Client: An arginine stands among the aromatic side chains of this mostly helical site. The target is a DUF309 domain-containing protein from Bacteroidota.

Its sequence is: MEKHYQLSDSEFQNKFRECTLDPALFSHEAHLRLTWIHLRKYGLEKACKNLCDQIQQFDRVHGKGDKFNMTVTIAAVNAVNHFIQKSRSTNFSEFLIEFPRLKHSFKKLISYHYSIDIFNSEKARIKYIEPDLLAFN

The starting minibinder is: MTIEEYKEKYKDAKVLNVQYEDTYDAVFVILKNKNGKKLYPSSGPDGYKDYLNRIVIGAEYEEEDEIKTLYLILSNGFLIGIKLDYDDDEDKW

Modelled complex:
Amino acid sequence: MEKHYQLSDSEFQNKFRECTLDPALFSHEAHLRLTWIHLRKYGLEKACKNLCDQIQQFDRVHGKGDKFNMTVTIAAVNAVNHFIQKSRSTNFSEFLIEFPRLKHSFKKLISYHYSIDIFNSEKARIKYIEPDLLAFN
Amino acid sequence: MTIEEYKEKYKDAKVLNVQYEDTYDAVFVILKNKNGKKLYPSSGPDGYKDYLNRIVIGAEYEEEDEIKTLYLILSNGFLIGIKLDYDDDEDKW
Repeated sequence: MEKHYQLSDSEFQNKFRECTLDPALFSHEAHLRLTWIHLRKYGLEKACKNLCDQIQQFDRVHGKGDKFNMTVTIAAVNAVNHFIQKSRSTNFSEFLIEFPRLKHSFKKLISYHYSIDIFNSEKARIKYIEPDLLAFN
Repeated sequence: MTIEEYKEKYKDAKVLNVQYEDTYDAVFVILKNKNGKKLYPSSGPDGYKDYLNRIVIGAEYEEEDEIKTLYLILSNGFLIGIKLDYDDDEDKW
């Protein structure tokens, strides 16, 4: 079990926003957790904005400011939003058990929406590219 | 990973869970290999209702027009067709 689960959702969200979360805790699963929190509280549009703003700032503070990928981030928020709408779960750990593909098949999920590898495209990293296959809903 | 390594990865694995996702017309499968490790491949939907609790008894590789597919042969004769993407079992954001 990942150590960020020792924090409540509020503590986790606040530490991330303030850039005081240990960067070693900001795993793929922690990205999904943060996304799930923002979507449930603020809805899709604000979640996209917040995730983009806060992940960029976190990378700037703890890294080199060159890891943020705009297209992957917005695609991920949309993918989590899709499964939230189908979910019966009341907390994030149950949500991830309900839809393990978000953790274990993430690149495959994205590949249903994009014909290109947005994970390795500099254009996709800098600027949001709309899906060219299945639209998000 | 080599084709033989992929075949060994799935050898004797048991299908624990099968979830059809209508939006993608795709099936998400959870397997448990002989070492107790869970694997999370996806496939197309054909035959998926007959996957649960079956054992992988073999595999066949096919490449056509640069599309690489590993077909897992189940104990009931059904196939799970896995398109081989490089290295994304736990692809990370």

Consultant: Every structure and binding outcome here is a computed prediction, not an assay measurement. Each mutant is built on the best design so far, the template, and compared with it.

Client: In a binder loop, Lys92 rests on target His28. Trp93 makes a backbone hydrogen bond to that histidine and nestles among target His31, Leu32, Thr35, Val72, Thr73, Ala76 and Phe106. Do K92L and W93A leave binding intact?

Consultant: No, they severely impair predicted binding, leaving no reliable pose. Alanine probably cannot fill the indole's largely hydrophobic pocket, though K92L may share the blame.

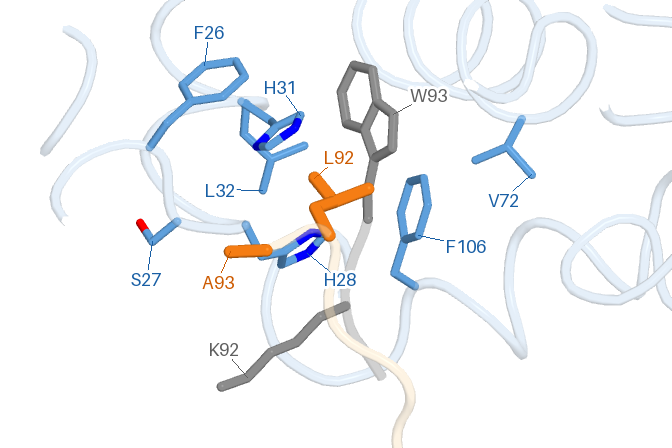
W93A and K92L overlaid on the template's pose, with old side chains gray, new ones orange, and target residues, including His28, His31 and Val72, blue. In every panel, a dashed line is a polar contact in that particular model; only those that persist from model to model count as bonds in the text.

Client: Binder Phe28, on strand 2, touches target Arg101 and Leu109, while binder Leu79, on strand 6, has no lasting contact. Can the F28M, L79K mutant out-bind the template?

Consultant: Yes, by a wide predicted margin, and it becomes the template. Met28 lies against target Pro100 and Arg101, and binder Thr23 gains a hydrogen bond to target His82, although two polar links to Arg101 disappear. Flexible methionine may fit better, but Lys79, despite lacking steady contact, could contribute.

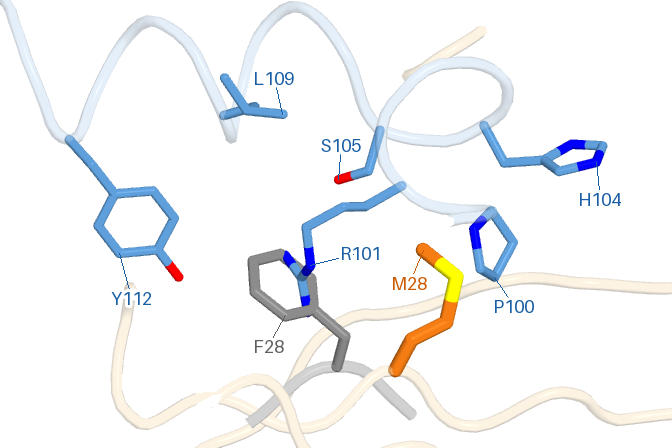
F28M beside target Pro100, Arg101 and Leu109.

Client: Binder Ala26, on strand 2, grazes target Arg101 and Tyr112; the binder's loop residue Asp88 has no steady partner. Do A26W and D88L make this a weaker binder?

Consultant: Yes, much weaker in the prediction, with no dependable pose. Tryptophan may be too bulky here, though its effect is not isolated.

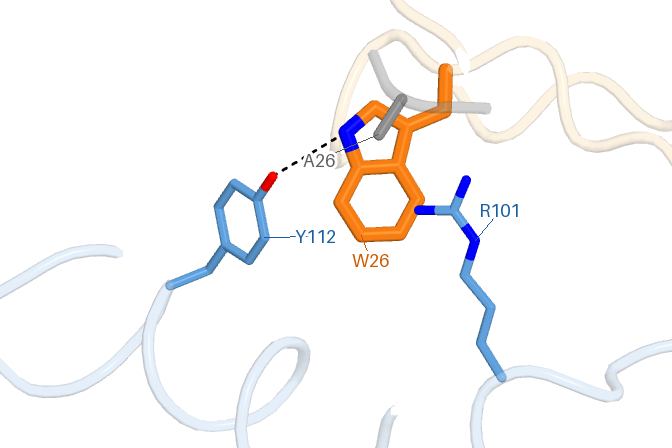
A26W near target Arg101 and Tyr112.

Client: Binder Glu21, on strand 1, touches target Phe83 and forms a salt bridge with Lys86. The binder's loop residue Tyr24 contacts target Phe83, Arg101, Leu109, Tyr112 and Leu134, and hydrogen-bonds to His113. Would E21D with Y24G be a stronger or weaker candidate?

Consultant: Far weaker, it seems, with no convincing modelled complex. Losing the ring's broad contact is a plausible cause, and shortening the acid may add to it.

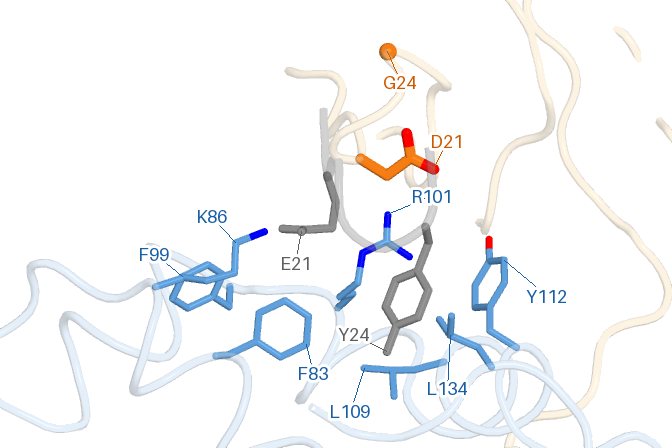
E21D and Y24G overlaid on the template's pose, near target Phe83, Lys86 and Tyr112.

Client: E21F replaces that same salt-bridging glutamate, and E90L changes a binder loop residue that brushes target Lys107. Does binding survive?

Consultant: No, predicted binding falls sharply and the pose becomes uncertain. Phenylalanine cannot pair with target Lys86, which may explain it, but E90L could also matter.

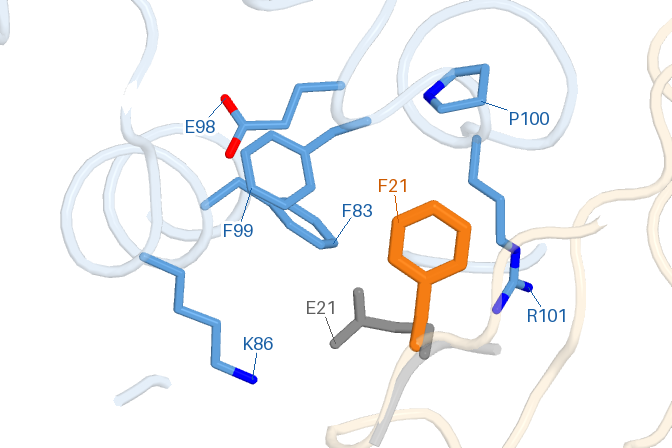
E21F beside target Phe83, Lys86 and Arg101.

Client: Binder Pro41, on strand 3, makes no sustained target contact. Can P41V out-bind the template?

Consultant: Yes, it is predicted to, and Val41 is carried forward. It makes no steady contact either, but binder Tyr40 now meets target Pro100, and binder Tyr86 meets target Lys107. Valine suits strands and restores a backbone NH, so the benefit may be indirect.

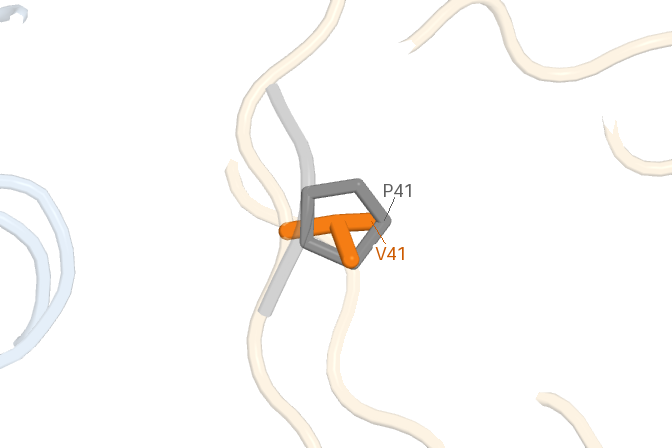
P41V, with no target residue near enough to draw.

Client: Binder Glu21 now leans on target Phe83 and Arg101 while pairing with Lys86. Does E21D alone weaken binding?

Consultant: Yes, predicted binding is weaker. Asp21 keeps the salt bridge but loses the packing, and binder Thr23 and Ser42 lose hydrogen bonds to the target. Charge alone appears insufficient without glutamate's extra methylene.

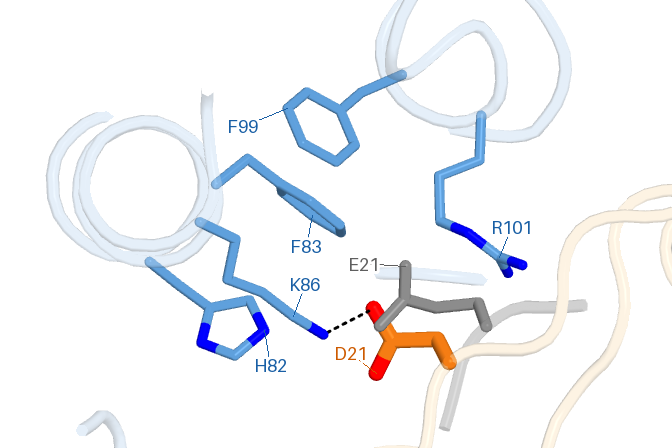
E21D among target His82, Phe83, Lys86 and Arg101.

Client: Would E21Q, which keeps the length of that Lys86 partner but removes its charge, make a stronger or weaker candidate?

Consultant: Weaker, the prediction suggests. Gln21 still touches target Phe83 but loses the salt bridge and the Arg101 contact, and binder Lys83 comes near the like-charged target Lys108. Length alone seems insufficient too.

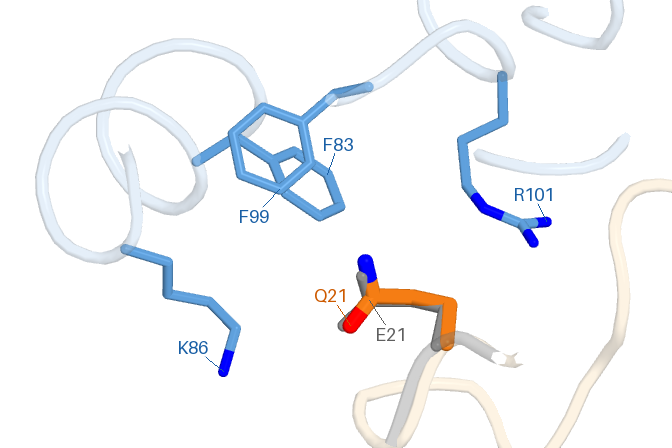
E21Q near target Phe83, Lys86 and Arg101.

Client: Binder Tyr40, on strand 3, lies against target Pro100 and His104. Does Y40Q leave binding intact?

Consultant: No, it greatly impairs predicted binding, and no trustworthy pose emerges. The proline and histidine rings probably need a broad, flat partner, which glutamine cannot supply.

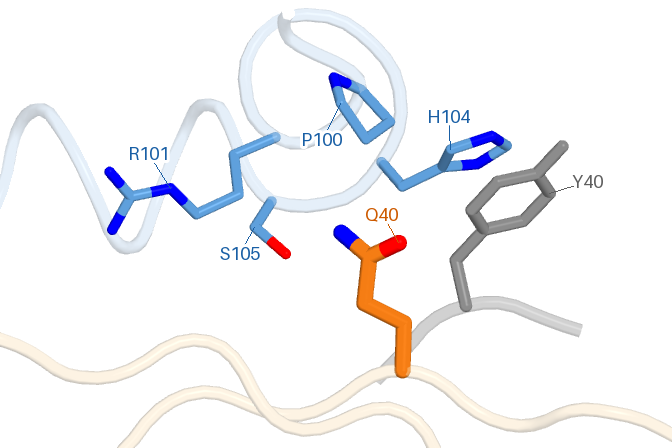
Y40Q beside target Pro100 and His104.

Client: E21K reverses the charge facing target Lys86, and A26M enlarges the alanine skimming target Arg101 and Tyr112. Can this mutant beat the template?

Consultant: No, it is predicted to fall far short, with no settled placement. Repulsion from target Lys86 and Arg101 is likely, and methionine may add crowding.

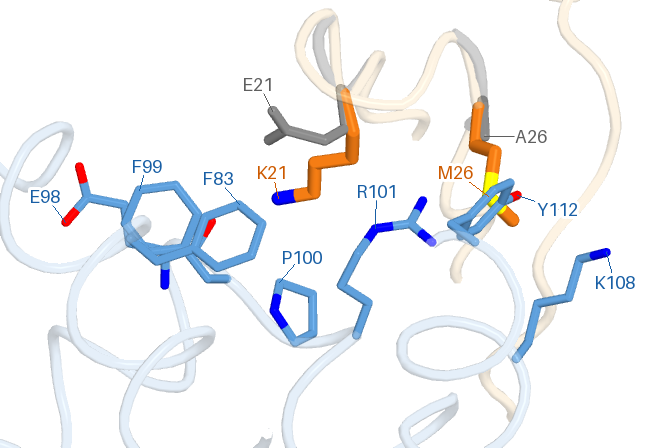
E21K and A26M overlaid on the template's pose, near target Phe83, Arg101 and Tyr112.

Client: Y24M replaces the ring that spans the target's hydrophobic patch and bonds to His113. D89N alters a binder loop residue just reaching target Lys103 and Ser105. Is this a weaker binder?

Consultant: Yes, far weaker as modelled. Met24 retains only target Leu109 and Tyr112, without the His113 hydrogen bond, while Asn89 grazes target His104. Binder Thr23 and Ser42 also lose hydrogen bonds. The missing tyrosine is the likelier cause, though D89N is not excluded.

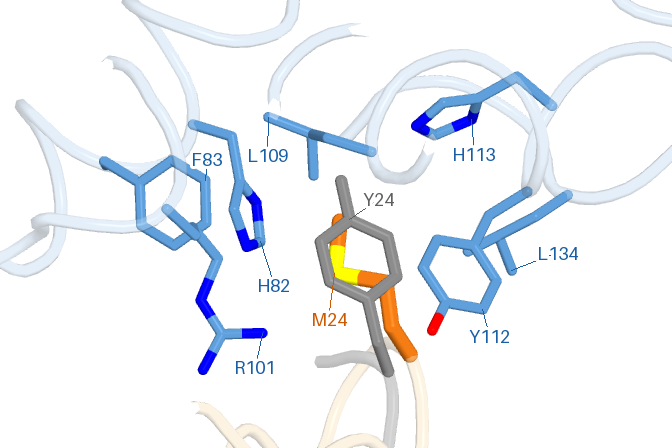
Y24M among target Leu109, Tyr112, His113 and Leu134.

Client: Y24V changes that same ring, and M28I replaces the methionine resting on target Pro100 and Arg101. Stronger or weaker?

Consultant: Much weaker, it seems, and the predicted pose is unreliable. Valine lacks tyrosine's reach and hydroxyl, and branched isoleucine may fit poorly; either could be responsible.

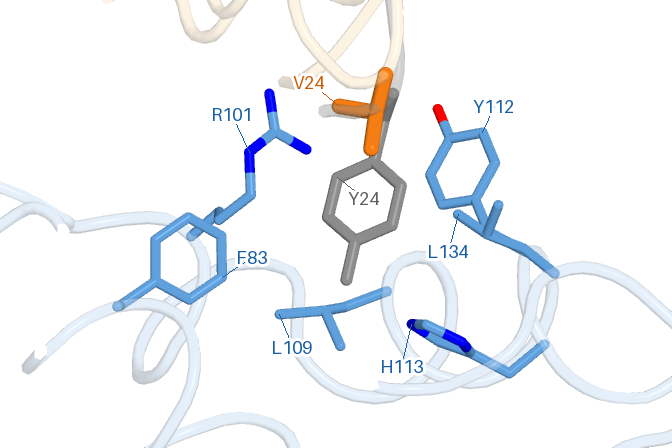
Y24V overlaid on the template's pose, near target Phe83, Tyr112 and His113.

Client: The binder's loop residue Asp22 also forms a salt bridge with target Lys86. Does D22T leave binding intact?

Consultant: Yes, predicted binding is essentially untouched, and the template keeps Asp22. Thr22 hydrogen-bonds to the same lysine, which may suffice while binder Glu21 supplies the charge.

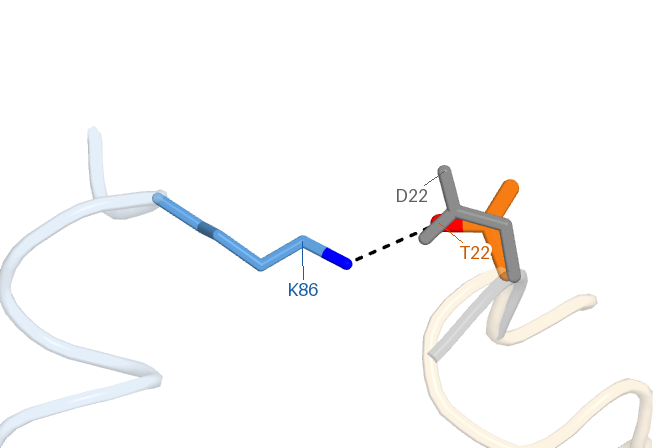
D22T beside target Lys86.

Client: E21Y puts a ring where glutamate meets target Phe83, Lys86 and Arg101, and A26G removes the methyl grazing target Arg101 and Tyr112. Can this mutant out-bind the template?

Consultant: No, it falls well short in the prediction, without a credible pose. The lost salt bridge probably hurts, and glycine may also loosen strand 2.

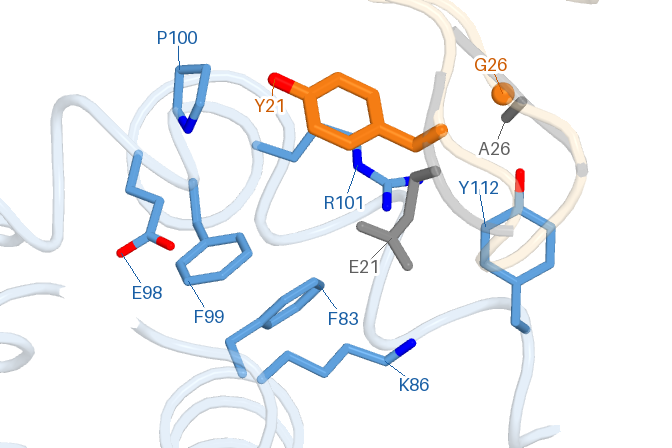
E21Y and A26G near target Phe83, Lys86, Arg101 and Tyr112.

Client: Binder Ser42, on strand 3, hydrogen-bonds to target Arg101. The binder's loop residue Asp91 touches target His28 and bonds to its backbone. Do S42D and D91S weaken binding?

Consultant: No, they strengthen predicted binding, and both join the template. Asp42 forms a salt bridge with target Arg101, packs against it and Lys108, and hydrogen-bonds to Ser105 and Tyr112. Ser91 trades target His28 for Phe106. A carboxylate seems well suited to that basic, hydroxyl-lined patch, but the gain belongs to the pair.

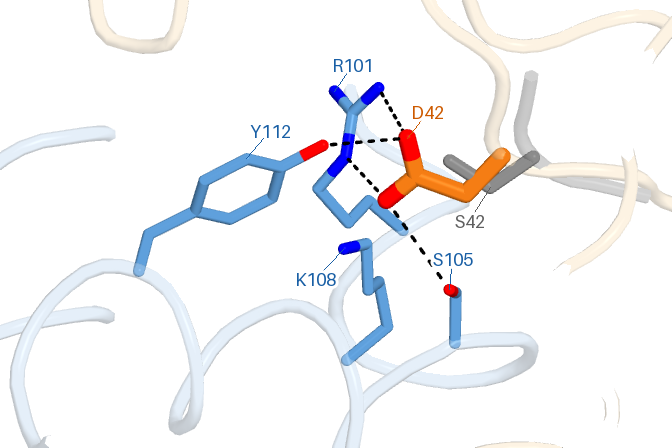
S42D among target Arg101, Ser105, Lys108 and Tyr112.

Client: Binder Met28 now rests on target Arg101, and binder Lys92 only skims target Val72 and Phe119. Would M28Y with K92E be stronger or weaker?

Consultant: Weaker, by the prediction. Tyr28 adds target Pro100 and a hydrogen bond to Ser105, and Glu92 remains peripheral, but binder Glu21 and Tyr24 both lose target Phe83. The ring may displace its neighbours, although the charge reversal could also matter.

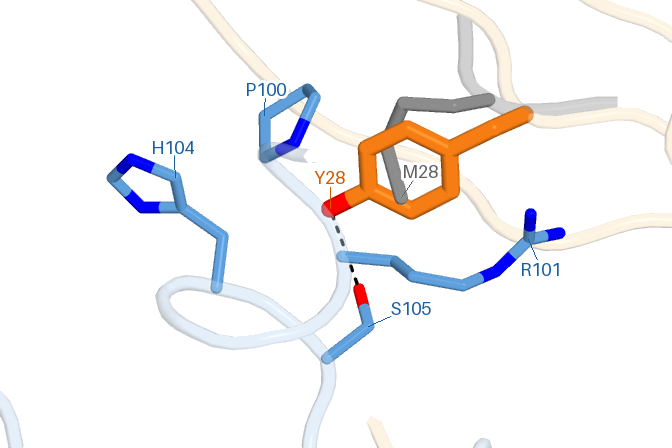
M28Y beside target Pro100, Arg101 and Ser105.

Client: Binder Asp88 has no regular partner, and binder Ser91 touches target Phe106. Do D88E and S91V preserve binding?

Consultant: Yes, predicted binding is about the same, so the template stays. Glu88 forms a salt bridge with target Lys107, and Val91 contacts target His28, Phe106 and Lys107. Binder Asp42 loses its hydrogen bond to target Tyr112, perhaps offsetting those gains.

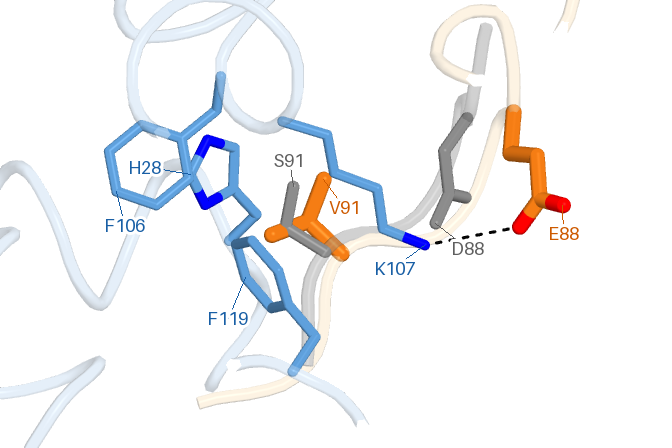
D88E and S91V near target His28, Phe106 and Lys107.

Client: Binder Glu21 still touches target Phe83 and Arg101 and pairs with Lys86. Can E21L out-bind the template?

Consultant: No, its predicted binding falls short. Leu21 contacts all three but forms no salt bridge, while binder Tyr24 loses target Phe83 and binder Asp42 loses its bond to target Ser105. Packing apparently cannot replace the charge.

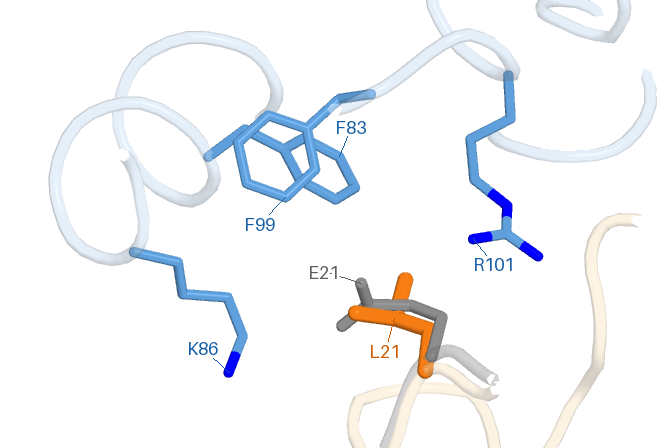
E21L beside target Phe83, Lys86 and Arg101.

Client: Which design comes out best overall?

Consultant: The template carrying F28M, P41V, S42D, L79K and D91S. It has a confidently modelled interface and is predicted to bind far better than the start.

Its sequence is: MTIEEYKEKYKDAKVLNVQYEDTYDAVMVILKNKNGKKLYVDSGPDGYKDYLNRIVIGAEYEEEDEIKTLYLILSNGFKIGIKLDYDDDESKW

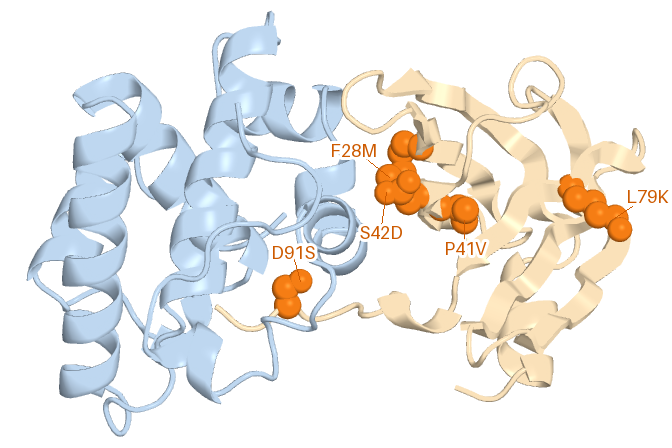
The whole final complex, with the target pale blue, the binder pale orange, and side chains that differ from the start as orange spheres.

Client: What does this target want from a binder?

Consultant: The predictions favor glutamate at binder position 21, combining a charge for target Lys86 with the length to pack against Phe83 and Arg101. They also favor tyrosine at 40, against target Pro100 and His104, and valine over proline at 41. Single substitutions support each of these, and show that position 22 tolerates threonine.

Paired substitutions give less certain support for binder Tyr24 on the patch around target Leu109, Tyr112 and His113, and binder Trp93 in the pocket by target Leu32 and Val72. The same caution applies to binder Met28 and Asp42 against target Arg101.

The predictions argue against shortening or neutralizing binder Glu21, replacing the rings at 24, 40 or 93 and, more tentatively, changing Ala26 or putting a ring at 28. Added contacts do not ensure better predicted binding when existing ones are lost.